The target is a type II toxin-antitoxin system VapC family toxin from Hyphomicrobiales.

Target sequence: MMLLDSHVLLFLLADGGQQIGTDARQQISVAPRVFVSIASIWELEIKRGLSKLTLPVADWYSVVERGIEIIGADIDDAVRAGSLPLHHRDPFDRMIIAQALNRGLVVATRDRAFKSYGVPILWT

Starting nanobody, numbered sequentially along the chain: EVQLVESGGGLVQPGGSLRLSCAASGFGKNPPFYSWVRQAPGKGLEWIGRIYKNGNAFYNPSLKSLVTISRDNSKNTLYLQMNSLRAEDTATYYCATNDPKNIIFFKLKYWGQGTTVTVSS

A model of the two together, with the target as the first chain:
Amino acid sequence: MMLLDSHVLLFLLADGGQQIGTDARQQISVAPRVFVSIASIWELEIKRGLSKLTLPVADWYSVVERGIEIIGADIDDAVRAGSLPLHHRDPFDRMIIAQALNRGLVVATRDRAFKSYGVPILWT
Amino acid sequence: EVQLVESGGGLVQPGGSLRLSCAASGFGKNPPFYSWVRQAPGKGLEWIGRIYKNGNAFYNPSLKSLVTISRDNSKNTLYLQMNSLRAEDTATYYCATNDPKNIIFFKLKYWGQGTTVTVSS
Repeated sequence: MMLLDSHVLLFLLADGGQQIGTDARQQISVAPRVFVSIASIWELEIKRGLSKLTLPVADWYSVVERGIEIIGADIDDAVRAGSLPLHHRDPFDRMIIAQALNRGLVVATRDRAFKSYGVPILWT
Repeated sequence: EVQLVESGGGLVQPGGSLRLSCAASGFGKNPPFYSWVRQAPGKGLEWIGRIYKNGNAFYNPSLKSLVTISRDNSKNTLYLQMNSLRAEDTATYYCATNDPKNIIFFKLKYWGQGTTVTVSS
């Protein structure tokens, strides 16, 4: 079971994942479930509001209908995200790491800082 | 109702060859590709390769010397030719395809029930 980071989600929305490496696409193709964090949606909407990003998504509920499951943050996620070692400072990425650790998920990412937390990684 | 039905599995000796078939039916439009995937006992799923409508096939690099994927569009059938089989190739072999409405275009949704290949003396 996989949790996509925000950049992988963007690649899928922008061009169907052509920038995702071949091995990562193969493993995602057979994964039973693929998740996206609510933190990724939050981060991307902030960037849209700041005009730093054009998103091809007007309605995040339609993303769910089209095969992506969104996971929310609970108290255990927030506590872990806040207490992570300072290898990564981005609060959205820290939430993704915490959610993966709490649920035993593999994170699809190309951000090497994720490796420092011992979360299983699928390199994209 | 979409269906994928694998066949051709069985017992084969080490060094042997085997050809698996997958009959596809019930798709309103032909899917853009079909994939072969295998699962060894107690292991995870391993992607073997995929084949597009035009006959182009793409393979898992670790398996590409062992397998050939082909298709017969007139029969809606795809094939997996396996050569020089070893005990580690013992697995259930599935064919599968995507849901074209999925945002993750390459994610497999429709699966056959599988055919078992056993490589043993």

Every complex described here was modelled, and every binding outcome is a prediction drawn from those models, not a measurement.

The first mutant was Phe105Trp, in the binder's CDR3, and its predicted effect was positive. The phenylalanine had made no consistent contact with the target, whereas the tryptophan lay against target Gly16, in a loop, and hydrogen-bonded to its backbone. A glycine leaves its main chain accessible, and an indole offers both a broad face and an NH donor that a phenyl ring lacks, which probably explains the gain. This mutant became the baseline.

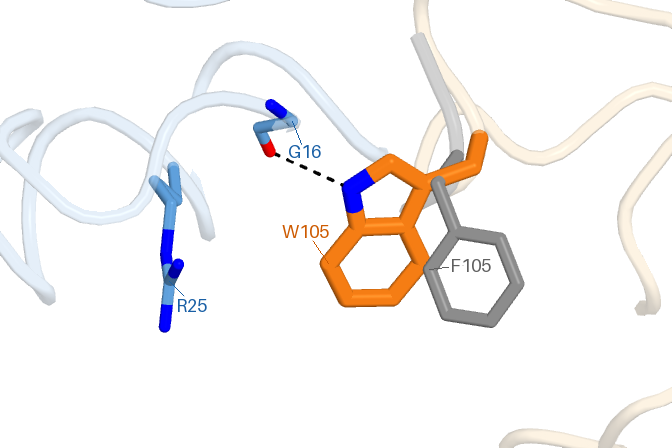
Phe105Trp beside target Gly16 and Arg25, with the old side chain in gray, the new one in orange and the target's residues in blue. Dashes in these pictures mark polar contacts in a single prediction; the description keeps to bonds found in a majority of the models.

Trp105Ser + Lys107Val ranked far lower than the baseline. Binder Lys107 had been resting against target Val34 and hydrogen-bonding to the backbone of target Ala31 and Pro32. A valine side chain cannot make such bonds, and serine has little surface with which to replace the indole on Gly16. The mutant could not be placed reliably on the target, so its contacts were unknown, and either change could have been responsible.

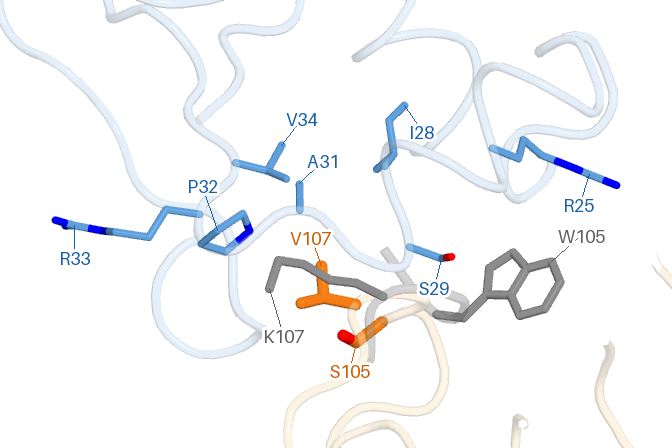
Trp105Ser + Lys107Val overlaid on the baseline pose, with target residues including Ala31, Pro32 and Val34.

With Asn102Ser + Trp105Glu came a large predicted loss, and no dependable binding geometry. Binder Asn102 had only grazed target Arg66 and Gly67, so there was little visible to lose there. Suspicion falls more on position 105, where a carboxylate, which cannot donate a hydrogen bond, replaced the ring covering target Gly16, although the two changes were not tested apart.

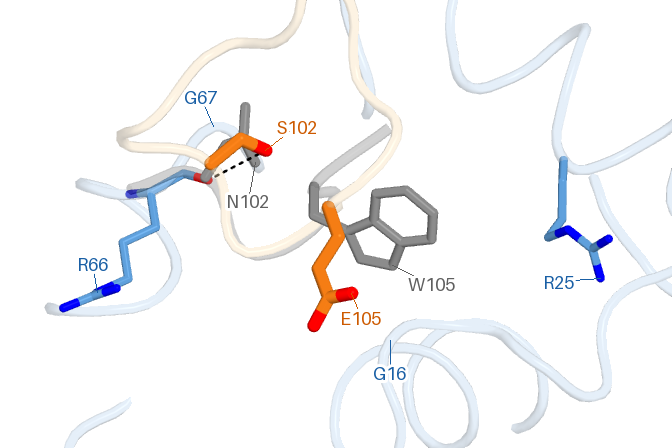
Asn102Ser + Trp105Glu, shown with target Gly16, Arg25, Arg66 and Gly67.

Lys107Arg + Leu108Asp came out far behind in the prediction. In the baseline, binder Leu108 shared a main-chain hydrogen bond with target Ser29, while Lys107 reached the loop just beyond that helix. The mutant's placement was too uncertain to read. Arginine kept the positive charge, but its broad guanidinium may have fitted the loop poorly; equally, aspartate may have been unwelcome near the end of the helix, where backbone carbonyls tend to disfavor a negative charge.

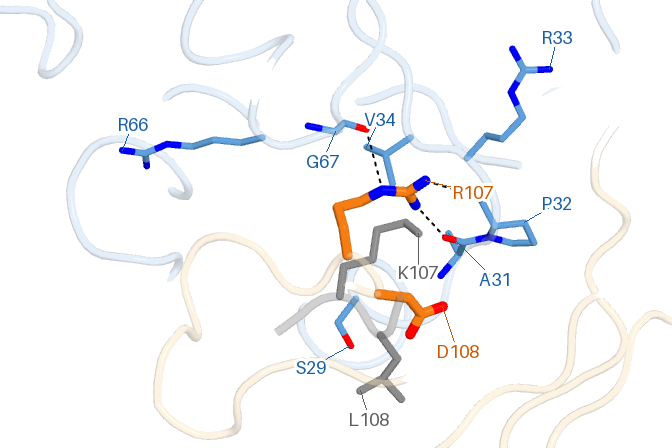
Lys107Arg + Leu108Asp, with target Ser29, Ala31, Pro32 and Val34 among the residues drawn.

The next mutant, Pro31Gly + Ile103Trp, ranked higher. Binder position 31, in CDR1, had no persistent target contact as either proline or glycine. In CDR3, Ile103 had sat against target Leu12, Leu13, Val63 and Arg66, with a main-chain hydrogen bond to Arg66. Tryptophan kept all of this and also reached target Leu4, Leu9, Val36, Gly67 and Ile68, spanning a largely hydrophobic pocket built from helices, strands and a loop.

Its neighbors adjusted too: binder Ile104 traded target Ile68 for Ile28, and the backbone of binder Phe106 gained a hydrogen bond to target Ser29. Fuller occupation of the pocket is the natural reading, but an indirect contribution from a more flexible CDR1 cannot be excluded. Both changes were carried into the new baseline.

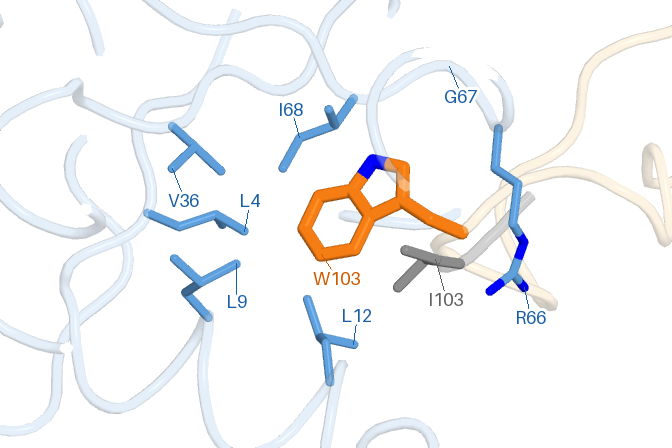
Ile103Trp among target Leu4, Leu9, Leu12, Val36, Arg66, Gly67 and Ile68.

Trp103Val + Ile104Met was expected to hurt badly. Valine took away most of the bulk that had filled the pocket, while methionine put a longer, more flexible chain where binder Ile104 had fitted against target Leu12, Ile28 and Val34. No credible arrangement of the complex emerged. Since both replacements were nonpolar, hydrophobicity alone seemed insufficient for this pair of positions, with size and shape probably mattering as well.

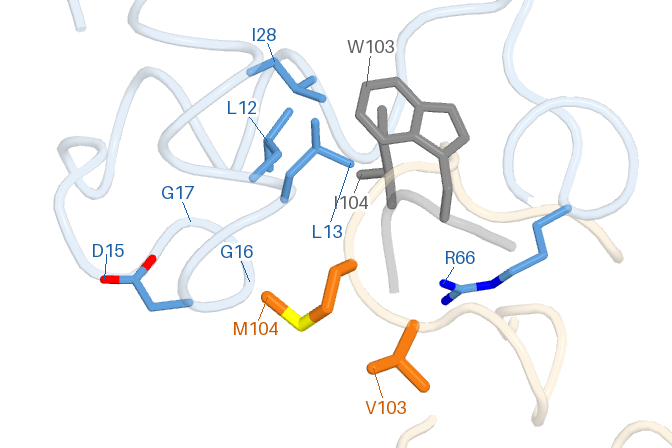
Trp103Val + Ile104Met superposed on the baseline pose, with target residues including Leu12, Leu13, Ile28 and Arg66.

For Lys107Asn, the predicted effect was strongly negative. The lysine had run past target Val34 to hydrogen-bond with the backbone of Ala31 and Pro32, and replacing it was enough by itself to leave the binder without a well-defined position. Asparagine can donate hydrogen bonds, but it is short and neutral. The site therefore appeared to need reach, positive charge or both, beyond simple polarity.

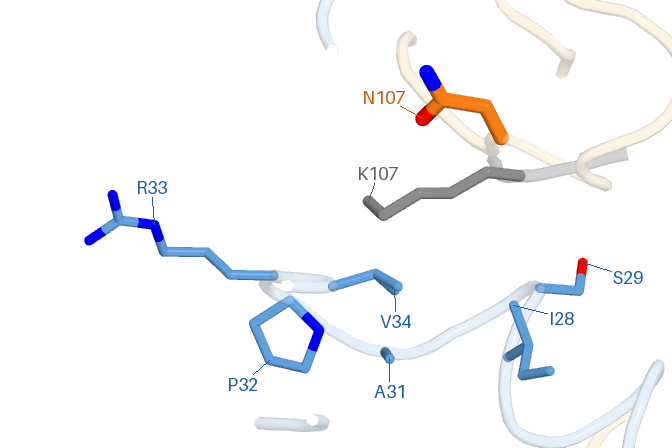
Lys107Asn laid onto the baseline pose, beside target Ile28, Ser29 and Ala31 through Val34.

Phe106Val + Leu108Ile brought a large predicted loss. The ring of binder Phe106 had lain on a helical surface formed by target Leu12, Arg25, Ile28 and Ser29, and binder Leu108 had both touched Ser29 and bonded to its backbone. The mutant gave no trustworthy model of the interface. Valine was probably too small to cover the ring's footprint, and the two beta-branched side chains may also have disturbed the stretch of main chain that bonded to Ser29.

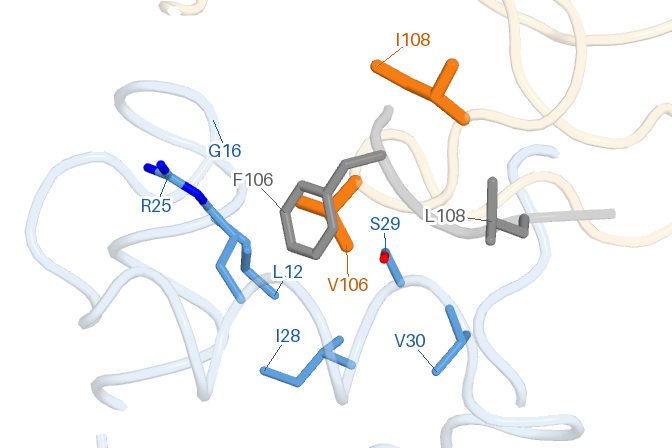
Phe106Val + Leu108Ile with target Leu12, Gly16, Arg25, Ile28, Ser29 and Val30.

Phe106Met, made on its own, ranked far lower. Methionine is often a reasonable substitute for phenylalanine, being nonpolar and not much smaller, yet here the binder could no longer be positioned with any certainty. This suggests that the surface around target Leu12 and Ile28 suited a flat, rigid ring much better than a flexible chain.

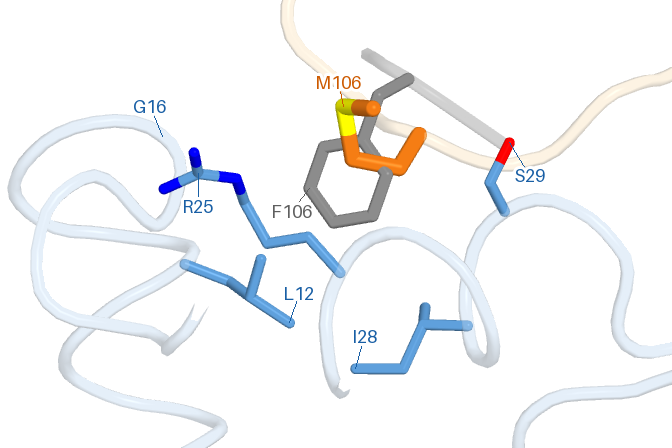
Phe106Met overlaid on the baseline pose, with target Leu12, Gly16, Arg25, Ile28 and Ser29.

The prediction put Ile104Arg far behind the baseline. The isoleucine's partners, target Leu12, Ile28 and Val34, were all aliphatic, and none of their side chains could compensate a guanidinium for the water it would shed on burial. The mutant's own contacts could not be established, but a long, charged residue on this greasy patch is a plausible cause.

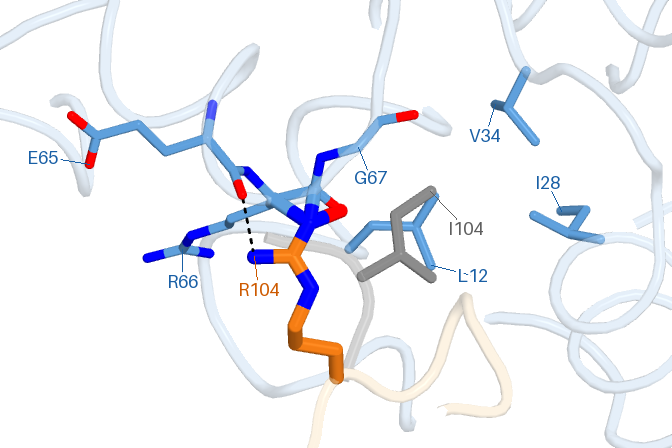
Ile104Arg, shown with target Leu12, Ile28, Val34, Glu65, Arg66 and Gly67.

Trp103Met had a strongly negative predicted effect. Methionine preserved the main-chain hydrogen bond to target Arg66 and still lay against Leu13, Val63 and Arg66, but it gave up target Leu4, Leu9, Leu12, Val36, Gly67 and Ile68. Binder Ile104 also lost target Ile28, and binder Phe106 lost its backbone bond to target Ser29, both contacts that had arrived along with the tryptophan. This single change isolated the value of the indole, which seemed both to fill the pocket and to help seat the adjoining part of CDR3.

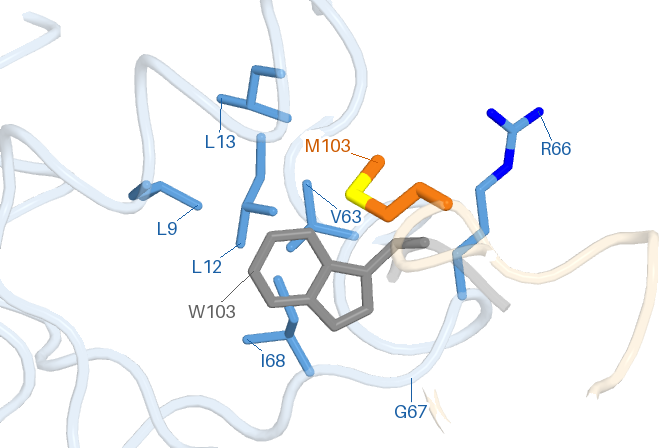
Trp103Met among target Leu9, Leu12, Leu13, Val63, Arg66, Gly67 and Ile68.

Ala57Thr + Asn102His came out ahead in the prediction. Binder position 57, in CDR2, made no lasting contact with the target before or after. At position 102, asparagine had brushed target Arg66, and histidine brushed both Arg66 and Gly67. Such marginal contacts do not explain the gain, and it cannot be assigned to either change alone. Both were kept in the baseline.

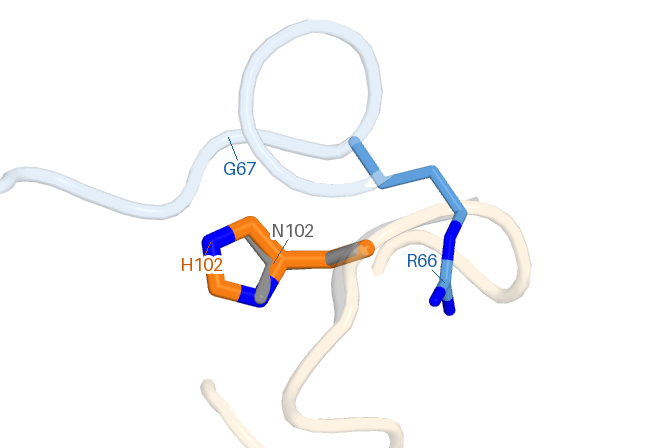
Asn102His next to target Arg66 and Gly67.

Lys101Gln + Lys107Thr was expected to hurt severely, and it yielded no reliable complex. Binder Lys101 had made only glancing contact with target Arg66, whereas Lys107 had lain on target Val34 and bonded to the backbone of Ala31. Shortening and neutralizing residue 107 is the likelier cause, given the result with asparagine there, though removing the other lysine may have added to it.

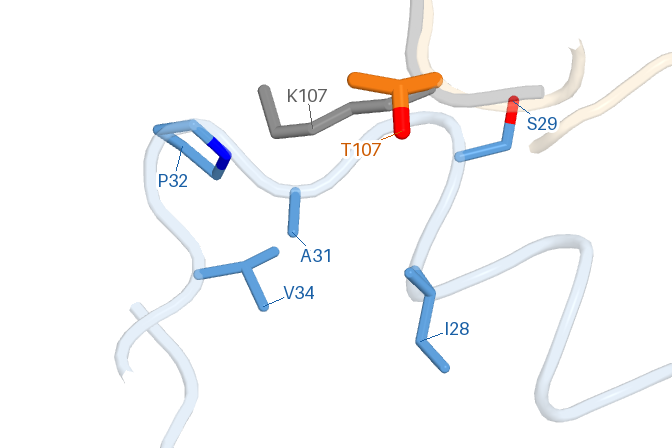
Lys107Thr superposed on the baseline pose, with target Ile28, Ser29, Ala31, Pro32 and Val34.

Trp103Ser produced a large predicted loss. Serine could in principle have kept the main-chain bond to target Arg66, but its small polar side chain had nothing to offer the leucines and valines lining the target's pocket. Whereas methionine had at least retained a recognizable binding mode, serine left the placement unresolved, consistent with this side chain acting as a hydrophobic anchor.

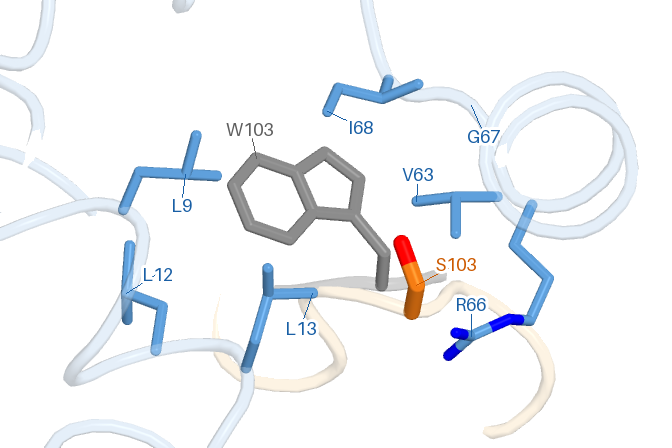
Trp103Ser laid onto the baseline pose, with target residues including Leu9, Leu12, Leu13, Val63 and Ile68.

Lys101Tyr + His102Glu ranked lower than the baseline. Locally the contacts grew firmer: where both old residues had only skimmed the target, the backbone of Tyr101 now hydrogen-bonded to target Arg66, and Glu102 leaned on the same arginine. Binder Ile104 also picked up target Ile68. However, binder Trp103 lost target Leu4, Leu9 and Leu12 while gaining Val57. Closer engagement at the rim may have shifted the indole away from one wall of its pocket, costing more than it returned. Neither change was retained.

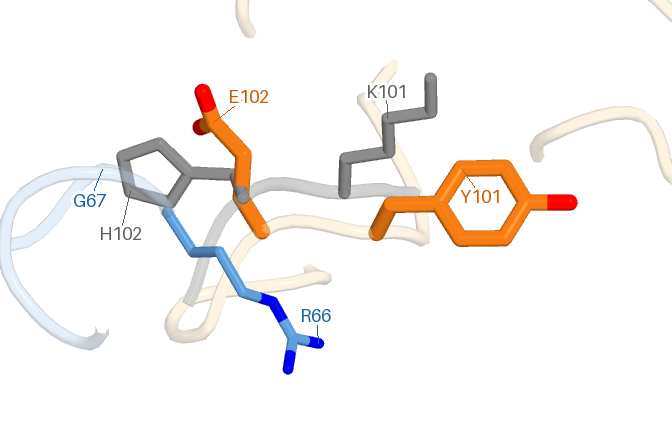
Lys101Tyr + His102Glu beside target Arg66 and Gly67.

For Trp103Tyr + Lys107Tyr, the predicted effect was heavily negative, with no convincing fit to the target. Tyrosine kept position 103 aromatic, but it is smaller than tryptophan and would bring a hydroxyl into mostly nonpolar surroundings. At 107, a stiff neutral ring replaced the flexible lysine that had reached the backbone of target Ala31. Because changing Lys107 alone had already been very costly, this pair says little about whether the pocket could accept tyrosine.

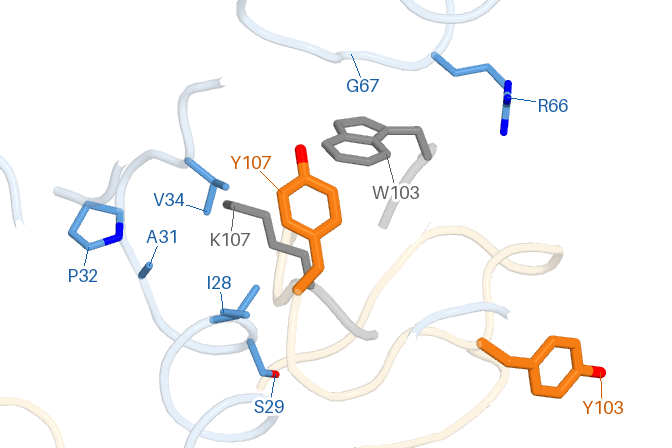
Trp103Tyr + Lys107Tyr overlaid on the baseline pose, with target residues including Ala31, Pro32, Val34, Arg66 and Gly67.

Phe106Tyr + Leu108Thr fell far behind in the prediction. The added hydroxyl may have been hard to accommodate where binder Phe106 met target Leu12, Arg25 and Ile28, and threonine offered less nonpolar surface than the leucine that had rested on target Ser29. With the mutant's orientation uncertain and the changes made together, these explanations could not be separated.

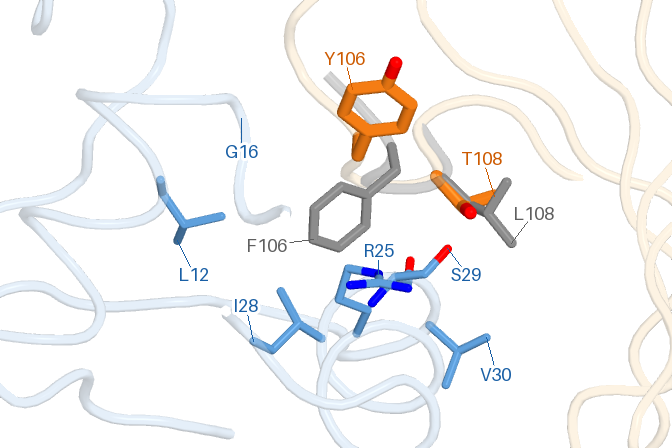
Phe106Tyr + Leu108Thr with target Leu12, Gly16, Arg25, Ile28, Ser29 and Val30.

The best design overall was the baseline carrying Pro31Gly + Ala57Thr + Asn102His + Ile103Trp + Phe105Trp. It ranked far higher than the starting nanobody, and its interface was predicted with moderate confidence.

Final sequence: EVQLVESGGGLVQPGGSLRLSCAASGFGKNGPFYSWVRQAPGKGLEWIGRIYKNGNTFYNPSLKSLVTISRDNSKNTLYLQMNSLRAEDTATYYCATNDPKHWIWFKLKYWGQGTTVTVSS

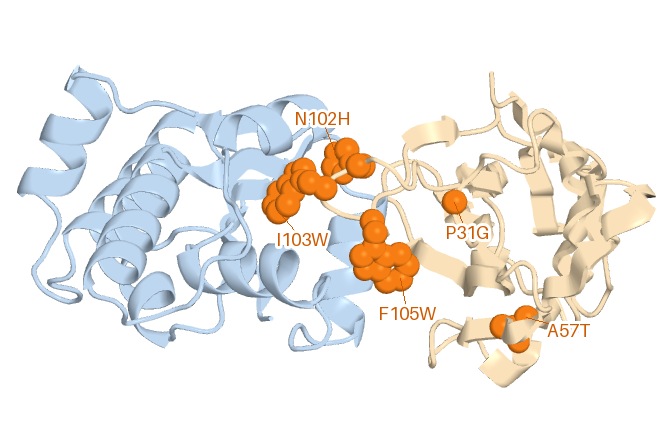
The whole final complex, with the target in pale blue, the binder in pale orange and the side chains that differ from the start as orange spheres.

Against this target, the predictions favor a binder whose interface is carried by CDR3 positions 103 to 108. They favor tryptophan at 103, filling the hydrophobic pocket around target Leu9, Leu12, Leu13, Val36, Val63 and Ile68 while its main chain bonds to Arg66. Next to it they favor a nonpolar residue such as isoleucine at 104, for target Leu12, Ile28 and Val34; tryptophan at 105, to cover and hydrogen-bond target Gly16; and phenylalanine at 106, against the target helix bearing Arg25, Ile28 and Ser29. Lysine is preferred at 107, where it reaches past target Val34 to the backbone of Ala31. Binder Leu108, on target Ser29, seems worth keeping, though it was never changed alone. The binder's framework residues Val37, Leu45, Trp47 and Trp111 gather around target Val30, and their importance went untested.

The predictions disfavor smaller side chains at 103, arginine at 104, a flexible chain in place of the ring at 106 and a short neutral residue at 107. Small or acidic residues at 105 also look risky, on the evidence of paired changes. Extra contacts between binder positions 101 and 102 and target Arg66 are not expected to help if they come at the expense of Trp103's fit in its pocket.